# A minibinder against a bacterial biotin carboxyl carrier protein

The starting design is a 63-residue, three-helix minibinder that sits against the biotin carboxyl carrier protein subunit of a bacterial acetyl-CoA carboxylase. All structures and binding outcomes here are computer predictions, not measurements.

Target sequence: MKFEARVSEEPIEVDISEKENSFKSGDLEGEYEFISQNGRYLLRIGTKLYKIDNVSYDGSDIEFSVNGDWFKVSVKDEQELLLDRLGFKTGNAVAEGSLKSPMPGKILDILVSEGDEVTKGQPVVILEAMKMENELKAAIDGTIASISVEVGQSLEKNSPILEIENIG

Starting design: SYLYEAAQILERFLDGEISYDEFETLFQEAVKKSNKYEGNLYYDEYFYDMYEKAKKYKELLNQ

A model of the two together, with the target as the first chain:
């Protein structure tokens, strides 16, 4: 499993096998032991023991201390690295009650009605795109407040489809 | 994840390892599996962008 860590803006590639408890980074490789105990972490590599404390997350950044020395690291996993290599944006979307079409396509079916209660992940619309049927899903729990499309309607990317009001 | 699988299929096509028709079949299967087993709302835009990148590359190869 490959990762990229950025320490002081310097990229370091790390390959980790959790099954074998092993790592590889450039010319460095070895086995490790990683233990979480009483709100702290201990990392052993050979005869060296690293005490990891004060771990906090700030978006994609991780801050922590190792044997009293403070570090700030940004980490990308294998999926994010591949998406970057292929030229795709990496990041998280924010869950919203406003469903907009993620792509151009044609409405094949609307699976809900105004006033219906829905749960996060529930299919609400079928969109024809990429030569296939795509299920578009509720981003949040709530009630369908309005539906702005009809079956057979062709949409552009970001066209409004429906509004979900949070249950509150 | 099936998003990672879809990205790998795209990379294989761009590297010349598979044809566009093979890409399209494998890619659509990955998207269907993502819809069925994961239900991640934020993957749909990535799938569209990947599909469009493959189409543009196919058009360049035909020139």
């Amino acid at each position: 499993m490959k990762f990229e860590a950025r320490v002081s803006e310097e990229p370091i590639e790390v390959d980790i096998s959790e099954k074998e408890n092993s790592f590889k980074s450039g010319d460095l490789e070895g086995e490790y032991e990683f233990i979480s105990q009483n709100g702290r972490y201990l990392l052993r590599i050979g005869t060296k023991l690293y005490k990891i404390d004060n771990v906090s997350y700030d978006g994609s950044d991780i801050e922590f201390s190792v044997n009293g020395d403070w570090f700030k690291v940004s980490v990308k996993d294998e999926q994010e690295l591949l998406l970057d290599r292929l030229g795709f944006k990496t990041g998280n979307a924010v869950a919203e009650g406003s469903l907009k079409s993620p792509m151009p396509g044609k409405i094949l079916d609307i699976l809900v009605s105004e006033g219906d209660e829905v749960t996060k992940g529930q299919p609400v619309v079928i969109l024809e795109a990429m030569k296939m049927e795509n299920e578009l899903k509720a981003a949040i729990d709530g009630t369908i407040a309005s539906i702005s499309v009809e079956v057979g309607q062709s949409l552009e990317k970001n066209s409004p489809i429906l509004e979900i009001e949070n249950i509150g | 994840s099936y998003l990672y699988e879809a990205a790998q299929i795209l990379e294989r096509f761009l590297d010349g390892e598979i044809s566009y028709d093979e890409f399209e079949t494998l890619f659509q299967e990955a998207v269907k599996k993502s819809n069925k087993y994961e239900g991640n709302l934020y993957y749909d835009e990535y799938f569209y962008d990947m599909y469009e990148k493959a189409k543009k590359y196919k058009e360049l190869l035909n020139q």

Binder helix 1 lies along the target's helical stretch from Glu78 to Leu86. Helix 2 meets target residues Met130 to Lys137, while helix 3 reaches Phe88, Pro102 to Pro104, and Lys157. Below, residues numbered up to 63 are the binder's, and higher numbers are the target's.

## The target strand and neighbouring loops

The first change is Asn35Gln in helix 2, where asparagine hydrogen-bonds through its backbone to target Lys137. Predicted affinity increases, and this becomes the working design. Glutamine keeps that bond while also packing against and hydrogen-bonding to Asn134. Its extra methylene probably brings the amide within reach of the strand.

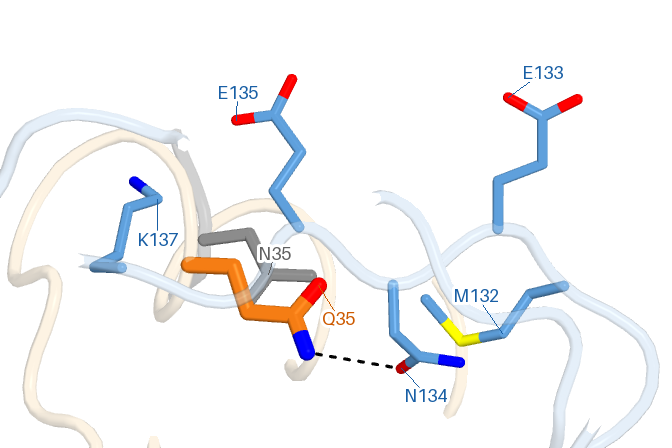
Asn35Gln beside target Met132 to Glu135 and Lys137, with the old side chain gray, the new one orange and target residues blue. Only one of the repeated predictions is pictured each time, with dashes for its possible hydrogen bonds; the discussion ignores those that don't recur across predictions.

Glu45Tyr+Tyr46Leu alters helix 3, where Glu45 forms a salt bridge with target Lys157, and Tyr46 touches Leu83, Phe88 and Lys89, hydrogen-bonding to the last one's backbone. Modelled binding is better than the working design's, so both changes are carried forward. Tyr45 rests against Pro102 and Lys157 and hydrogen-bonds to Asn158, while Leu46 only grazes Phe88 and Lys89. Binder Tyr42 now bonds to the Lys89 backbone, and Asp49 pairs with Lys157. The pair may gain by adding ring contacts while neighbours take over the lost polar ones.

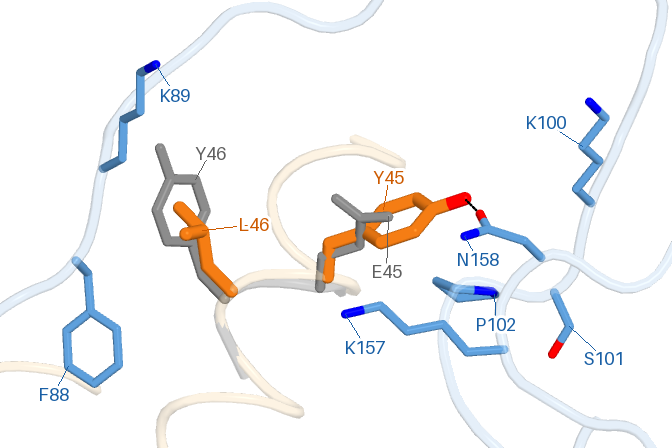
Glu45Tyr+Tyr46Leu with target Phe88, Lys89, Lys100 to Pro102, Lys157 and Asn158.

## Helices 1 and 2 at the interface

In Gln8Val+Phe27Glu, the original glutamine lies against target Leu82 and the phenylalanine brushes Met130. The predicted bond with the target is weaker than in the working design. Val8 scarcely reaches Leu82, Glu27 makes no lasting contact, and binder Tyr4 loses a hydrogen bond to Glu78. Either the shorter side chain or the new charge could be responsible.

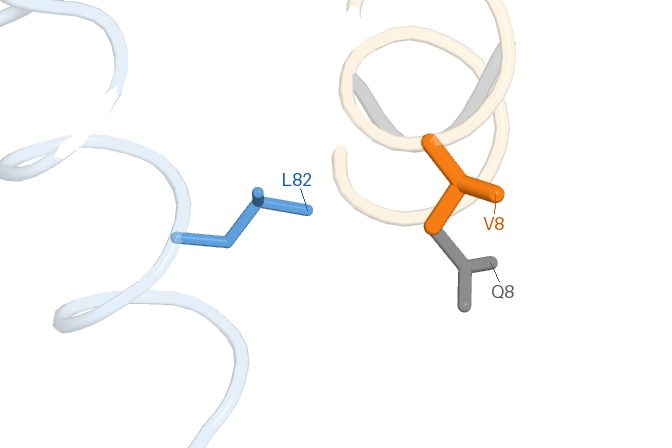
Gln8Val beside target Leu82.

Lys32Leu replaces a lysine that rests on target Met132. Computed affinity is maintained, and Lys32 stays. Leucine touches the same methionine, suggesting that a hydrocarbon surface serves here with or without a charge.

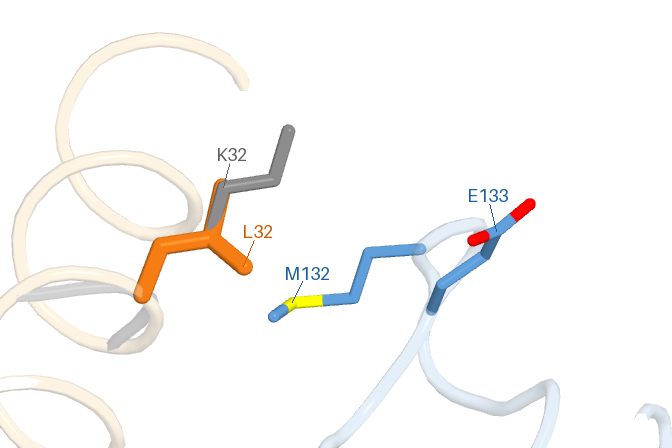
Lys32Leu with target Met132 and Glu133.

In Glu11Met+Gln35Met, Glu11 starts out against target Leu82 and Leu86, with a salt bridge to Arg85. Gln35 hydrogen-bonds to Asn134 and the backbone of Glu135, besides its backbone bond to Lys137. The prediction is worse than for the working design. Met11 retains only Leu82, Met35 keeps the Asn134 packing and Lys137 bond, and Tyr4 loses its bond to Glu78. Removing polar groups that had partners is a plausible cost, though the two changes cannot be separated.

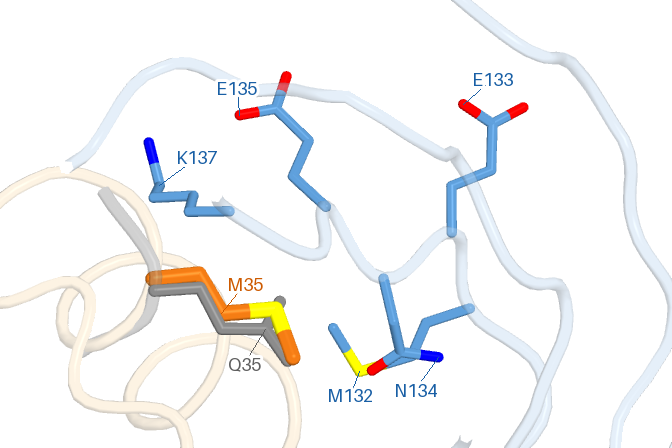
Gln35Met beside target Met132 to Glu135 and Lys137.

Phe27Asp changes only the helix 2 ring that brushes target Met130. Modelled binding is far weaker than in the working design. Aspartate has no stable target contact, but losing so light a touch hardly explains the drop. Phe27 may support the binder's own hydrophobic packing, which would also fit the decline in the design containing Glu27.

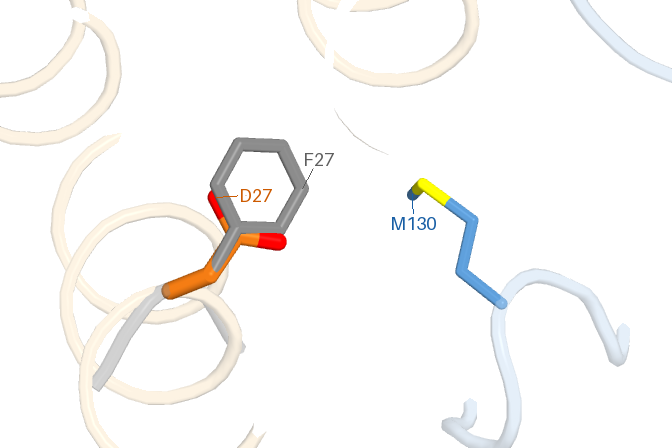
Phe27Asp near target Met130.

## The proline loop and adjoining strand

Asp44Met+Tyr48Trp enlarges two helix 3 residues: Asp44 touches target Pro102, and Tyr48 covers Met103 and Pro104. Predicted affinity holds level, so neither is adopted. Met44 additionally reaches Met103 and Asn134, and Trp48 adds Met130. The patch apparently accepts more bulk without rewarding it.

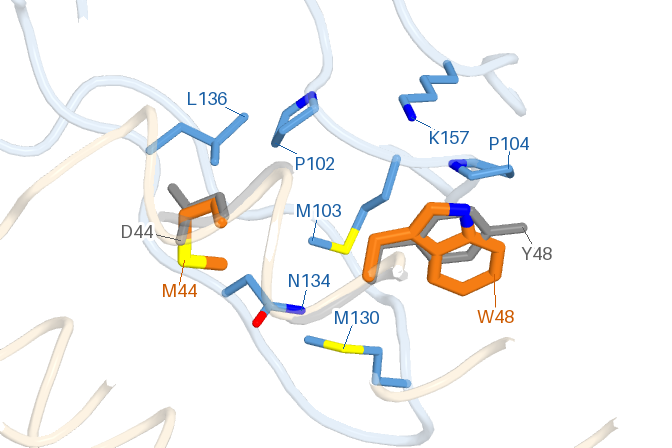
Asp44Met+Tyr48Trp with target Pro102 to Pro104, Met130, Asn134, Leu136 and Lys157.

Gln35Asn+Tyr45Glu restores two starting residues, replacing the glutamine bonded to target Asn134 and Glu135 and the tyrosine touching Pro102, Lys157 and Asn158. Against the working design, computed binding is worse. Asn35 keeps only its backbone bond to Lys137. Glu45 regains the Lys157 salt bridge, but binder Asp49 loses its own, and Gln28 loses a bond to the Lys131 backbone. This fits the earlier gain from Gln35, without isolating the value of Tyr45.

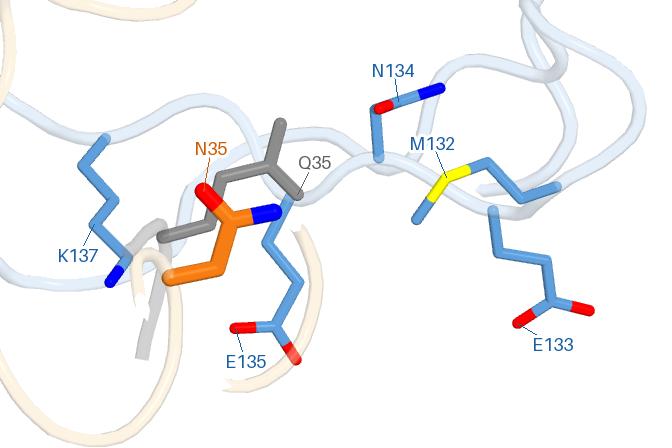
Gln35Asn beside target Met132 to Glu135 and Lys137.

Asp44Ser+Tyr48Leu shrinks the residues lying on target Pro102 and on Met103 and Pro104, respectively. The predicted bond is much weaker than in the working design. Ser44 has no persistent contact, and Leu48 touches Pro102, Met103 and Met130 but leaves Pro104. Binder Tyr4, Gln28 and Gln35 also lose hydrogen bonds. Since both tyrosine and tryptophan cover Pro104, an aromatic ring may help seat the binder, although Ser44 could share the blame.

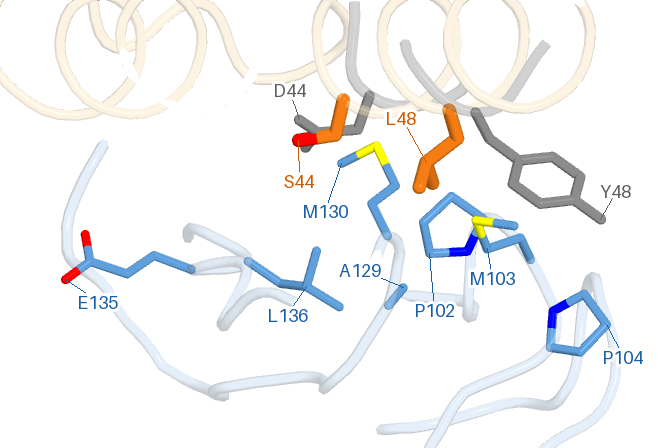
Asp44Ser+Tyr48Leu with target Pro102 to Pro104, Ala129, Met130, Glu135 and Leu136.

## The target helix and the strand's edge

Ala7Thr+Lys36Arg changes an alanine against target Leu82 and a lysine that grazes Lys137. Modelled affinity is maintained, and the working design stands. Thr7 adds Leu83, Arg36 remains in faint contact, and Tyr4 gains a backbone hydrogen bond to Gln79. There seems to be room for threonine, with little to gain.

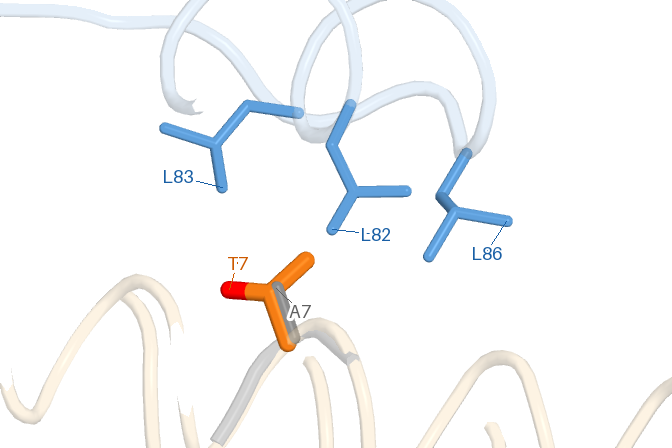
Ala7Thr with target Leu82, Leu83 and Leu86.

Lys36Arg alone replaces the same helix 2 lysine near target Lys137. The prediction is equivalent to the working design's, so lysine is retained. Arginine only skims Glu135 and Lys137, probably too loosely to matter.

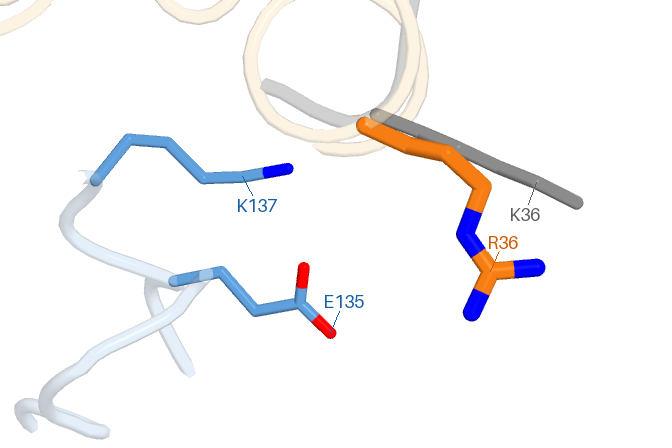
Lys36Arg near target Glu135 and Lys137.

Leu14Ala trims a helix 1 side chain that just reaches target Leu86. Computed binding is about as strong as in the working design, which is kept. Alanine makes no regular contact and Tyr4 loses its bond to Glu78, so neither interaction appears essential.

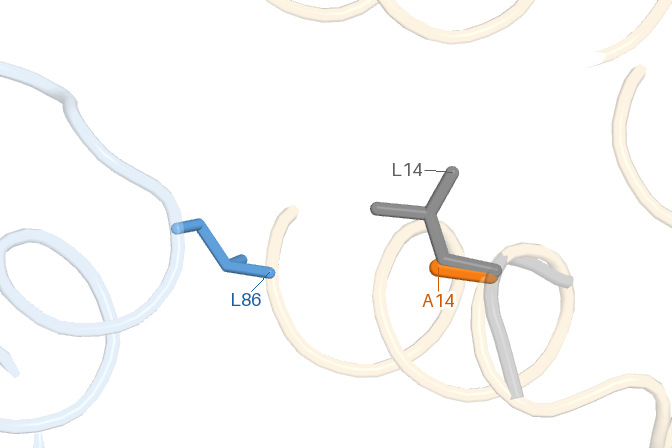
Leu14Ala near target Leu86.

Ser1Asn replaces the N-terminal serine, which hydrogen-bonds to target Gln79. Predicted affinity is essentially unchanged, and serine stays. Asparagine also bonds to Gln79, so either small polar group seems adequate.

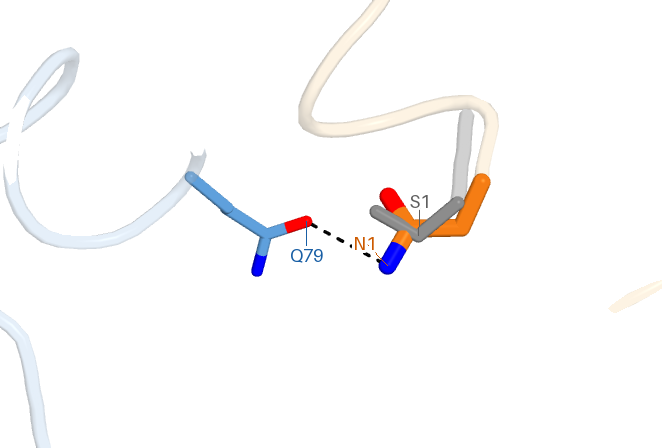
Ser1Asn beside target Gln79.

In Leu3His+Lys53Ile, the leucine lies against target Gln79, while the helix 3 lysine rests on Phe88 and hydrogen-bonds to the Leu86 backbone. Modelled binding is worse than the working design's. His3 hardly meets Gln79, and Ile53 keeps Phe88 but loses the hydrogen bond. Binder Tyr4, Gln8 and Glu11 also shed contacts. Lysine's amine may secure the end of the target helix, but His3 could equally have unsettled helix 1.

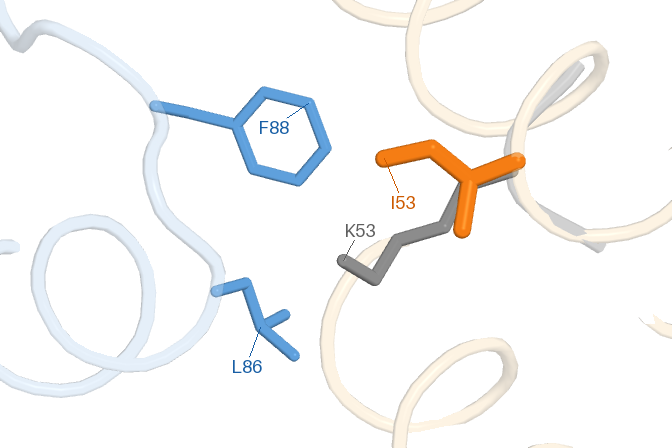
Lys53Ile with target Leu86 and Phe88.

Leu3Phe+Glu11Asn changes the leucine on target Gln79 and the glutamate that contacts Leu82, Leu86 and Arg85. The predicted bond is about as strong as in the working design, and neither change is kept. Phe3 moves to Leu83, and Ser1 loses its bond to Gln79. Asn11 retains both leucines and hydrogen-bonds to Arg85, suggesting that a neutral polar partner can replace the salt bridge.

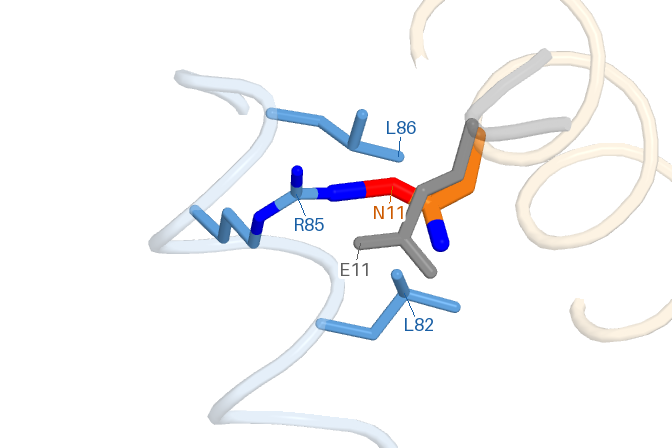
Glu11Asn with target Leu82, Arg85 and Leu86.

Tyr4Arg replaces a ring that hydrogen-bonds to target Glu78 and lies against Glu78, Gln79 and Leu82. Computed affinity is maintained, leaving Tyr4 in place. Arginine gives up Leu82 but forms a salt bridge with Glu78, plausibly an even trade.

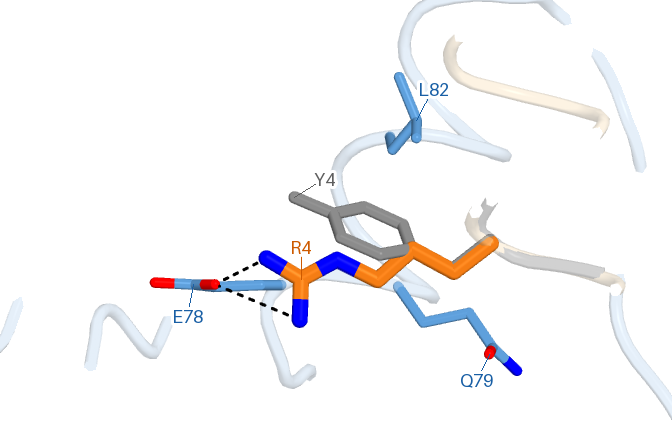
Tyr4Arg with target Glu78, Gln79 and Leu82.

## What the target asks of a binder

The best design overall carries Asn35Gln+Glu45Tyr+Tyr46Leu. Its interface is modelled with confidence, and it is predicted to bind far better than the starting design.

Final design: SYLYEAAQILERFLDGEISYDEFETLFQEAVKKSQKYEGNLYYDYLFYDMYEKAKKYKELLNQ

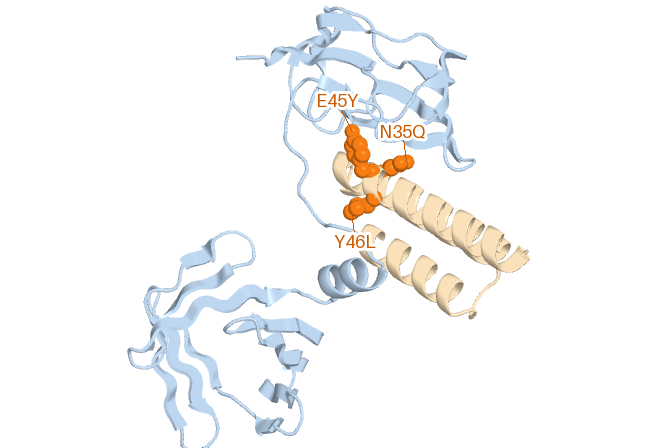
The final complex, with the target pale blue, the binder pale orange and side chains that differ from the start as orange spheres.

The predictions favor glutamine at binder position 35, long and polar enough to bond with the target strand at Asn134 and Glu135. On helix 3 they favor Tyr45 together with Leu46, with Asp49 free to pair with Lys157, and an aromatic residue at 48 over Met103 and Pro104. Around the target helix, they support keeping a polar partner for Arg85 at position 11 and Lys53 against Leu86 and Phe88, though this evidence comes from paired changes.

Positions 1, 4, 14, 32 and 36 tolerate the replacements tried, with no predicted gain. The clearest things to avoid are an acidic residue in place of Phe27, despite its slight target contact, and shrinking positions 44 and 48 together.